# Edits to a nanobody against a DUF4176 domain-containing protein

The target is a DUF4176 domain-containing protein from an unclassified Sarcina.

Target sequence: MISRGRFSFRETEEGDENSMTQWSGILPPGSVVMLKGATRRLQIMGLVQANAETKKLYDYCAVPFPEGYAGPNRVIMFQHEDIDRIYAVGHLDEGTYSFLDHAEQRLRDLREGKMTFEEAMRTPWKKGAPNEI

Starting nanobody, numbered sequentially rather than by an antibody scheme: QVQLQESGGGLVQPGGSLRLSCAASGSTSSIFAMGWYRQAPGKQREQVATINLNGVTDYADSVKGRFTISRDNAKNTVYLQMNSLKPEDTAVYYCNAERPVTIFLSRSSWGQGTQVTVSS

Predicted starting complex, target first:
């Protein structure tokens, strides 16, 4: 088994610098991407974002790479389909995969009307600490 | 704060065209997306089209192929070209500018709205 449905680990075997990562589904925080038509890379900071007035949902928020977070005025929100290229995928472990599954489910629930925006803001991603930033 | 000034609305016959413009002024450096929403009498406000800083667009299904959103890269101005207009497009059209508030939440500034009326 060389895939967990999100990611294929088949790397090149012979010193080839063409490391290719195929990724299916929502990317974890820490991933580095470029959007269609953009000239600057972004690093993904969070998943499942919303506009307070319109309730429009975004898959991601991100900040410029490599500068990082420099306050809310530099944050950009966008959808997975806006991504043109993936430069790096964030750190992957069992916690990451579990979080991505929960984030995708929350996005579906919100889009299908099974969860309200207010419920999502109150519901922590995991038992324990809320999002506190 | 961000101030938004719309222009270009009016009365047009079915099948006609209009072009809306919206210029943003004030504290515009954090705007990451702009767009248009509309509200017809007795209906909820709905998204028509949005465009982000990188030129990526999103359209309501009801306007795909007929409306085109664009922006001027050097300015905080967004345009909505509306072709093949139908009576169902009659509404007040509101310019929208999005800015982040936290890493999880954004907010909008709205224009005053411009009336578009499509009737014979």
């Amino acid at each position: 088994m060389i895939s967990r449905g999100r990611f294929s680990f088949r790397e090149t075997e012979e010193g080839d610098e063409n490391s290719m990562t195929q990724w299916s589904g929502i990317l974890p925080p820490g991933s580095v991407v470029m959007l269609k038509g953009a000239t600057r890379r972004l690093q993904i900071m969070g998943l499942v974002q919303a506009n307070a007035e319109t309730k429009k949902l975004y898959d991601y928020c991100a900040v410029p790479f490599p500068e990082g977070y420099a306050g809310p005025n530099r944050v950009i929100m966008f959808q997975h389909e806006d991504i043109d290229r993936i430069y790096a995928v964030g750190h992957l472990d069992e916690g990451t995969y579990s979080f991505l599954d929960h984030a995708e489910q929350r996005l579906r629930d919100l889009r299908e009307g099974k969860m309200t925006f207010e419920e999502a803001m109150r519901t922590p991603w995991k038992k324990g600490a809320p999002n506190e930033i | 704060q961000v101030q938004l000034q719309e222009s270009g609305g009016g009365l047009v016959q079915p099948g006609g065209s209009l072009r809306l413009s919206c210029a943003a002024s004030g504290s515009t450096s954090s705007i990451f997306a702009m767009g248009w929403y509309r509200q017809a009498p007795g209906k909820q406000r709905e998204q028509v089209a949005t465009i982000n800083l990188n030129g990526v667009t999103d359209y309501a299904d009801s306007v795909k192929g007929r409306f085109t959103i664009s922006r001027d890269n050097a300015k905080n101005t967004v345009y909505l070209q509306m072709n093949s207009l139908k009576p169902e497009d009659t509404a007040v059209y509101y310019c929208n500018a999005e800015r982040p508030v936290t890493i999880f939440l954004s907010r909008s500034s709205w224009g005053q709205g411009t009336q578009v009326t499509v009737s014979s």

All structures and binding effects described here come from computation, not measurement.

1. If the starting nanobody, the initial template, is edited by Phe104His, it is predicted to bind much more strongly. Both residues at this CDR3 position form a backbone-to-backbone hydrogen bond with target Ala50. A backbone hydrogen bond to target Gln49 shifts from binder position 104 to Ile103, which loses its packing against target Tyr69. These small shifts do not explain so large a gain. His104 enters the template.

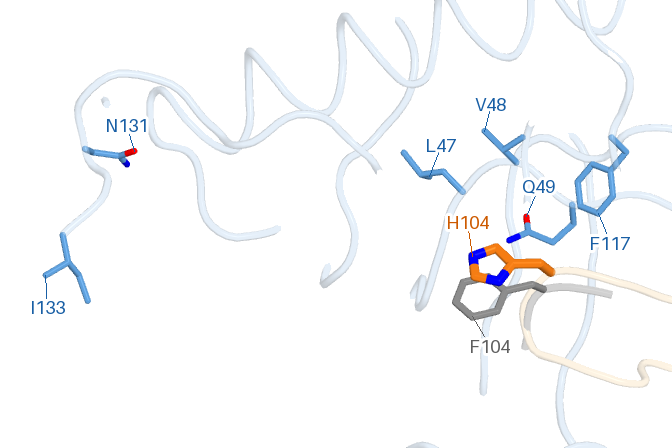
Phe104His near target Leu47, Val48, Gln49 and Phe117, with the old side chain gray, the new one orange and target residues blue. Only one of the repeated predictions is pictured each time, with dashes for its possible hydrogen bonds; the discussion ignores those that don't recur across predictions.

2. Ser30Thr + Leu53Tyr + His104Phe is of interest because it greatly impairs predicted binding. Binder Thr30 in CDR1 and Tyr53 in CDR2 keep their predecessors' contacts with target Asn73 and Ile76, respectively. Phe104 regains its backbone bond to target Gln49, and binder Pro100 adds contact with target Asn73. Undoing the previous gain is a plausible cause, although the other edits may contribute. The template is unchanged.

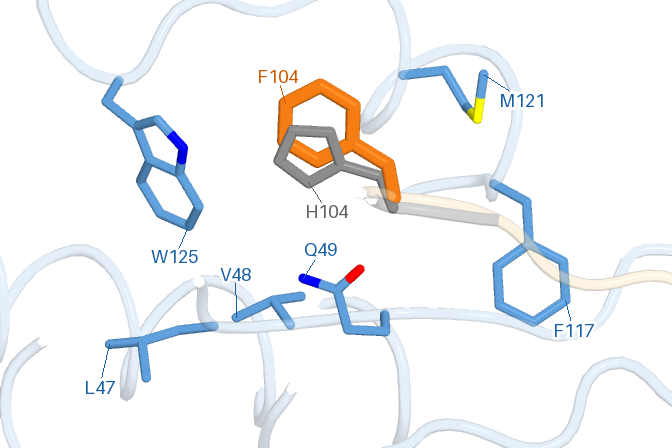
His104Phe with target Leu47, Val48, Gln49, Phe117, Met121 and Trp125.

3. With the template as the baseline, Ser29Ala + Ser30Ala + Ser106Ile sharply lowers predicted affinity. In the template, the two CDR1 serines lie by target Asn73. Ser106 in CDR3 pairs its backbone with those of target Ala50 and Ala52, hydrogen-bonds to target Asn51 and rests against target Met77. A branched isoleucine may crowd this site, but the variant cannot be placed reliably on the target, so its contacts are unknown. None of the edits is kept.

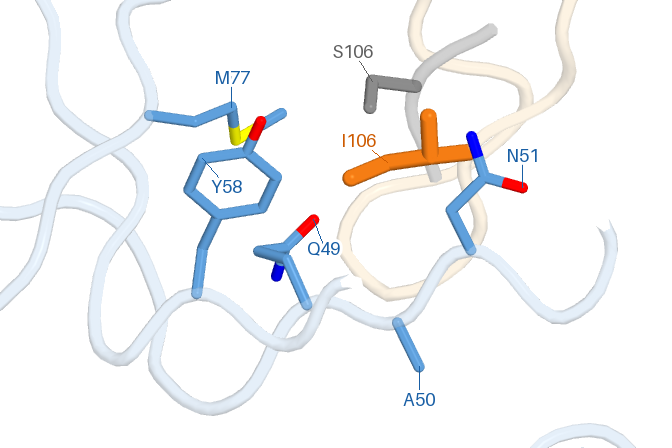
Ser106Ile among target Gln49, Ala50, Asn51, Tyr58 and Met77.

4. Upon Ile103His, the complex is expected to form less readily. Histidine retains this CDR3 position's contact with target Met45 and backbone bond to target Gln49, while binder His104 gains packing against target Phe117 and Met121. The contacts therefore do not account for the decline, though a polar ring may suit the surroundings of target Met45 less well than an aliphatic chain. The template keeps Ile103.

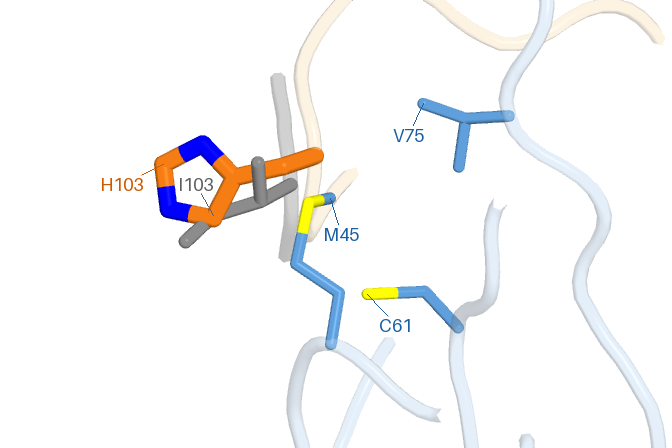
Ile103His beside target Met45, Cys61 and Val75.

5. Relative to the template, Ser106Gly makes the nanobody a much poorer predicted binder. No dependable binding geometry emerges, and here a single edit is responsible. Glycine could in principle keep the backbone bonds to target Ala50 and Ala52, but it offers no side chain to target Asn51 or Met77, and its flexibility may loosen the loop. Ser106 stays.

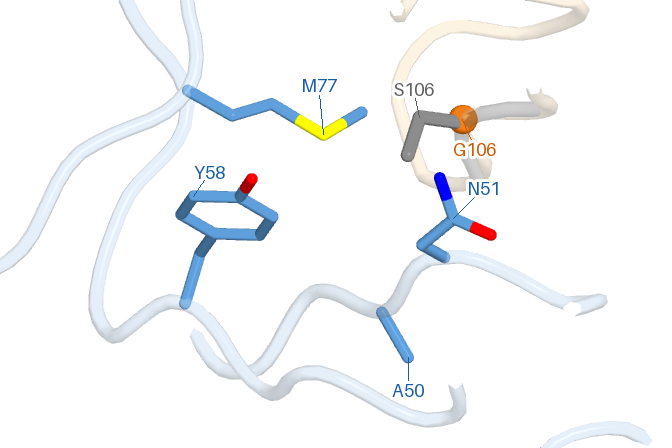
Ser106Gly with target Ala50, Asn51, Tyr58 and Met77.

6. If the template is edited by Gly55Thr + Ile103Leu, it is predicted to bind much more strongly. Leu103 keeps the backbone bond to target Gln49 and packs against target Cys61, Tyr69 and Val75, whereas isoleucine lay against target Met45. Leucine branches farther from the backbone and may fit this hydrophobic pocket better. Binder position 55, in CDR2, makes no persistent target contact before or after. The contacts thus point to Leu103, but neither edit is tested alone. Both are carried forward.

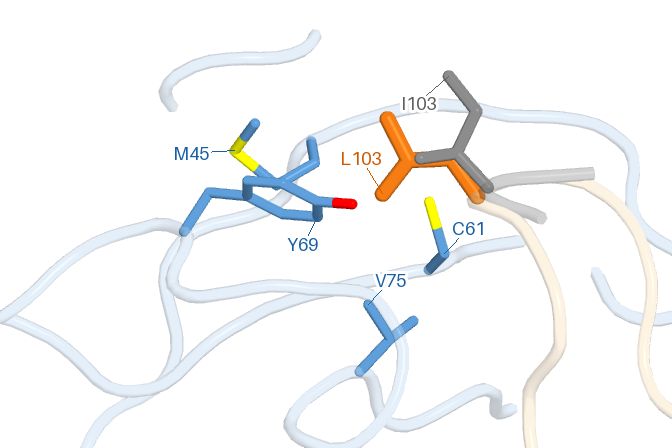
Ile103Leu among target Met45, Cys61, Tyr69 and Val75.

7. Phe32Trp + Leu105Glu merits attention because it severely impairs modelled binding. In CDR1, Trp32 keeps contact with target Ile76 and Met77 and hydrogen-bonds to the latter's backbone, but loses target Tyr58. In CDR3, Glu105 exchanges leucine's packing against target Ala52 and Phe117 for a backbone bond to target Gln49. Binder Leu103 gains target Met45, while binder Val56 and Arg107 lose packing contacts. Placing a charge on a nonpolar patch may be costly, though the larger ring could also matter. The template stands.

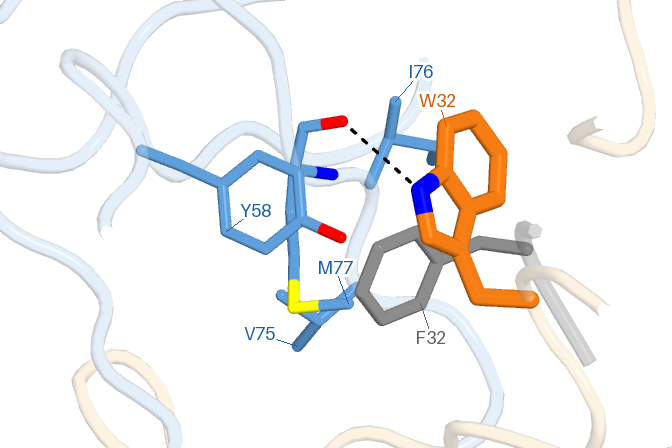
Phe32Trp near target Tyr58, Val75, Ile76 and Met77.

8. Taking the template as the baseline, Ser30Ala + Leu103Arg greatly lowers computed affinity. Ala30 still lies against target Asn73. Arg103, however, only grazes target Gln49 and Cys61, giving up leucine's backbone bond and pocket packing. This suggests that a long, charged side chain is poorly accommodated there, although its effect is not isolated. Neither edit is retained.

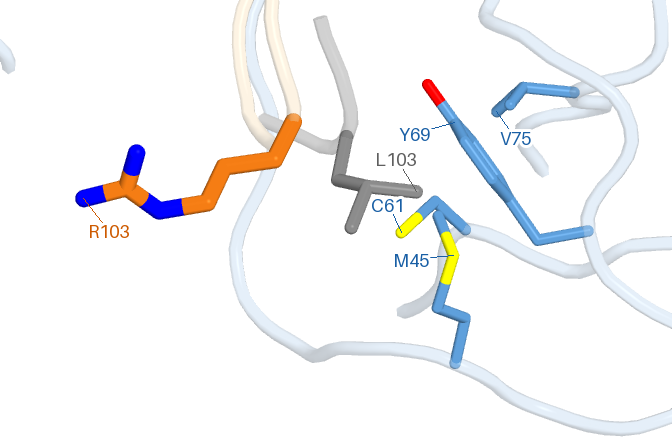
Leu103Arg with target Met45, Cys61, Tyr69 and Val75.

9. Upon Leu103Tyr + Ser106Gly, the complex is predicted to form far less readily. The edits replace both the leucine in the pocket and the serine bonded to target Asn51, and the resulting model is too uncertain to assign contacts. Ser106Gly is already very damaging alone, so this variant says little about tyrosine. The template remains as it is.

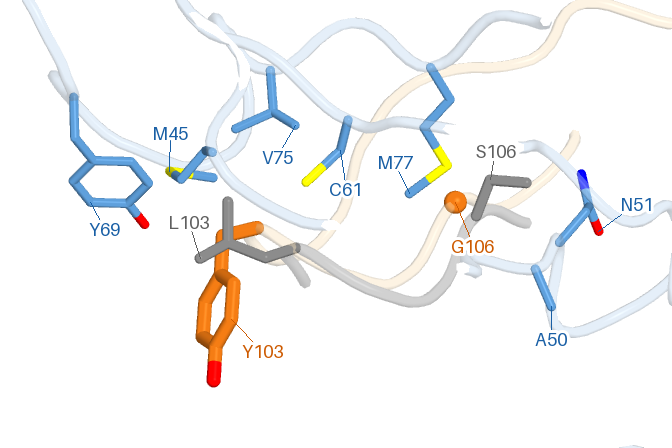
Leu103Tyr + Ser106Gly with target Met45, Asn51, Cys61, Tyr69 and Met77.

10. Relative to the template, Glu98Tyr + Pro100Val + Val101Ala yields a much poorer predicted binder. In the template's CDR3, Glu98 hydrogen-bonds to target Asn51 and Tyr58, Pro100 sits against target Pro72, Asn73 and Val75, and Val101 just brushes target Pro72. The variant has no well-defined placement. Loss of the carboxylate's bonds or of proline's rigidity could explain this, but the effects cannot be separated. All three edits are dropped.

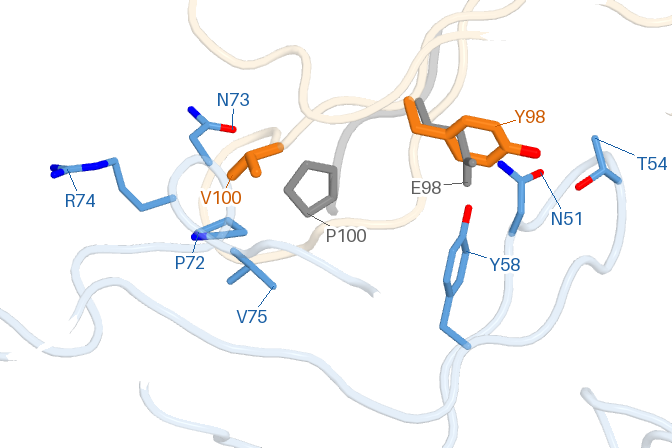
Glu98Tyr + Pro100Val, overlaid on the template's pose, with target Asn51, Tyr58, Pro72, Asn73 and Val75.

11. If the template is edited by His104Phe, it is expected to bind less strongly. Phenylalanine preserves the backbone pairing with target Ala50 but lacks the contact that histidine now makes with target Met121. The preference for histidine agrees with variant 1. That earlier gain appears without packing against target Met121, however, so this contact is at most a partial explanation. His104 stays.

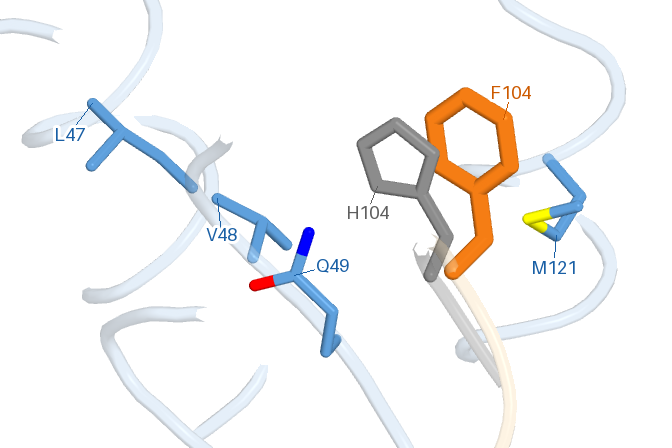
His104Phe beside target Leu47, Val48, Gln49 and Met121.

12. Phe32Trp + Ser106Gly + Ser108Asn is notable because it greatly impairs predicted binding. In the template, Phe32 lies against target Tyr58, Ile76 and Met77, both CDR3 serines hydrogen-bond to target Asn51, and the Ser108 backbone bonds to target Glu53. No trustworthy arrangement is found for the variant. Ser106Gly may be enough to cause this, leaving the other effects unresolved. The template is retained.

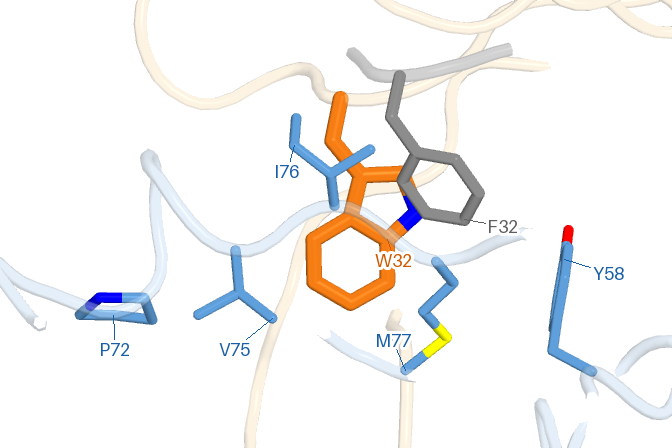
Phe32Trp with target Tyr58, Pro72, Val75, Ile76 and Met77.

13. Against the template baseline, Asn54Glu + Leu103Phe + His104Phe steeply lowers predicted affinity. In CDR2, Glu54 keeps target Ala38 and adds packing against target Leu35 and Ile76 and a salt bridge to target Arg40. Phe103 contacts target Met45 and Tyr69 but loses target Cys61 and Val75, and the backbone bond to target Gln49 passes to Phe104, which loses target Met121. Binder Phe32 also parts from target Tyr58. The CDR3 changes plausibly outweigh the added CDR2 contacts, with a rigid ring perhaps fitting the pocket less well than leucine. No edit is kept.

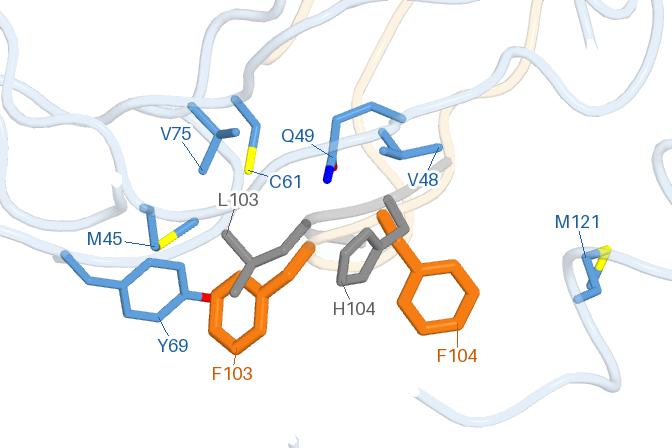
Leu103Phe + His104Phe among target Met45, Gln49, Cys61, Tyr69, Val75 and Met121.

14. Upon Phe32Ile + Asp58Gly + Ser106Arg, the modelled complex forms far less readily. The edits remove the aromatic ring beside target Tyr58, Ile76 and Met77, delete a CDR2 carboxylate in marginal contact with target Lys56, and replace the small serine at target Asn51 with a long cation. The new contacts cannot be determined with confidence. The result resembles those of other Ser106 replacements, but any of the edits may contribute. The template is unchanged.

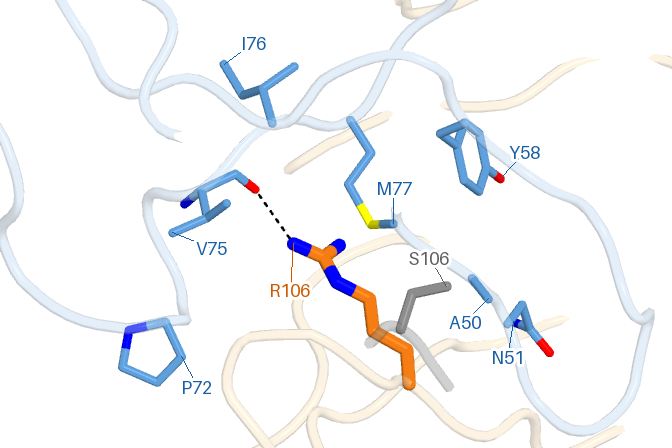
Ser106Arg near target Ala50, Asn51, Tyr58 and Met77.

15. Relative to the template, Asn52Met + Asn54Leu + Val56Leu makes the nanobody a better predicted binder. All three lie in CDR2. Where Asn52 scarcely reached target Leu35, Met52 packs against target Phe78. Leu56 exchanges target Lys36 for Leu35 and keeps target Asp82. Leu54 has no stable contact, and binder Leu53 takes over its predecessor's contact with target Ala38. Fuller nonpolar coverage of this patch probably helps, though no single edit can be credited. All three enter the template.

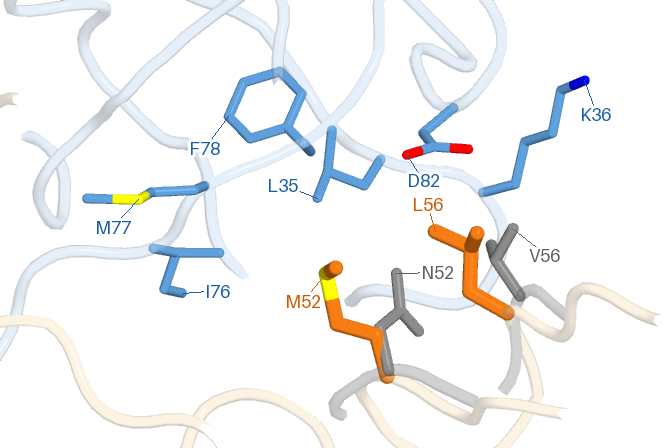
Asn52Met + Val56Leu with target Leu35, Lys36, Phe78 and Asp82.

16. If the template is edited by Leu53Ala + Ser106Phe, it is predicted to bind much less strongly. Ala53 loses leucine's contacts with target Leu35 and Ala38. Phe106 packs broadly, including against target Lys56, Tyr58 and Met77, and keeps the backbone bond to target Ala50, but loses the hydrogen bonds to target Asn51 and Ala52. Binder Glu98 also leaves target Asn51 and forms a salt bridge with target Lys56. The added contacts apparently fail to offset the disrupted hydrogen bonds and lost CDR2 packing. Neither edit is kept.

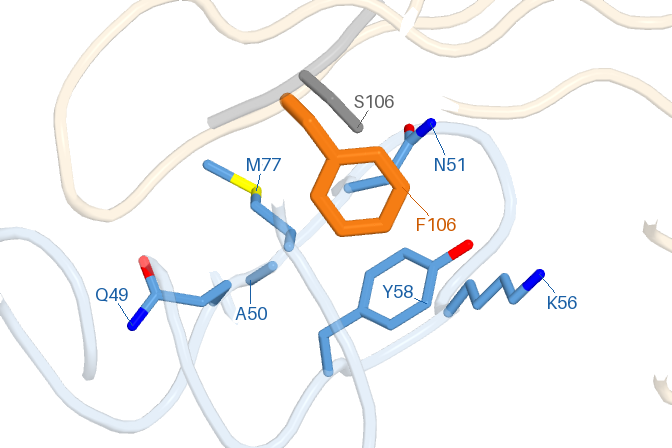
Ser106Phe among target Gln49, Ala50, Asn51, Lys56, Tyr58 and Met77.

The best design overall is variant 15, which carries Asn52Met + Asn54Leu + Gly55Thr + Val56Leu + Ile103Leu + Phe104His. It is predicted to bind far better than the starting nanobody, and its interface is modelled with confidence.

Final sequence: QVQLQESGGGLVQPGGSLRLSCAASGSTSSIFAMGWYRQAPGKQREQVATIMLLTLTDYADSVKGRFTISRDNAKNTVYLQMNSLKPEDTAVYYCNAERPVTLHLSRSSWGQGTQVTVSS

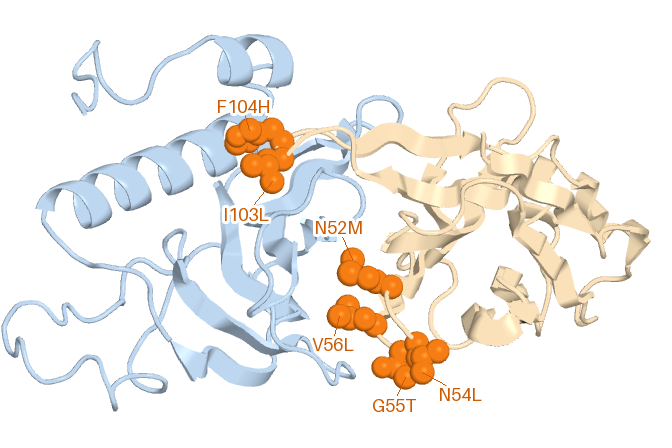
The whole final complex, with the target pale blue, the binder pale orange and side chains that differ from the start as orange spheres.

The predictions favor a binder whose CDR3 backbone pairs with target Ala50 and Ala52, while binder Glu98, Ser106 and Ser108 hydrogen-bond to target Asn51. At binder position 103 they favor an aliphatic side chain, with leucine occupying the pocket of target Met45, Cys61, Tyr69 and Val75, and at position 104 they prefer histidine to phenylalanine. Nonpolar packing surrounds this core: binder Phe32 on target Tyr58, Ile76 and Met77, Pro100 on target Pro72 and Val75, Leu105 on target Ala52 and Phe117, and the CDR2 residues Met52, Leu53 and Leu56 across target Leu35, Ala38 and Phe78.

They most consistently disfavor replacing the small, polar Ser106, whether with glycine or a bulkier residue. Histidine at binder position 103 is also disfavored. On the weaker evidence of combined edits, so are other rings or arginine at 103, a negative charge at 105, and replacements of Phe32, Glu98 or Pro100.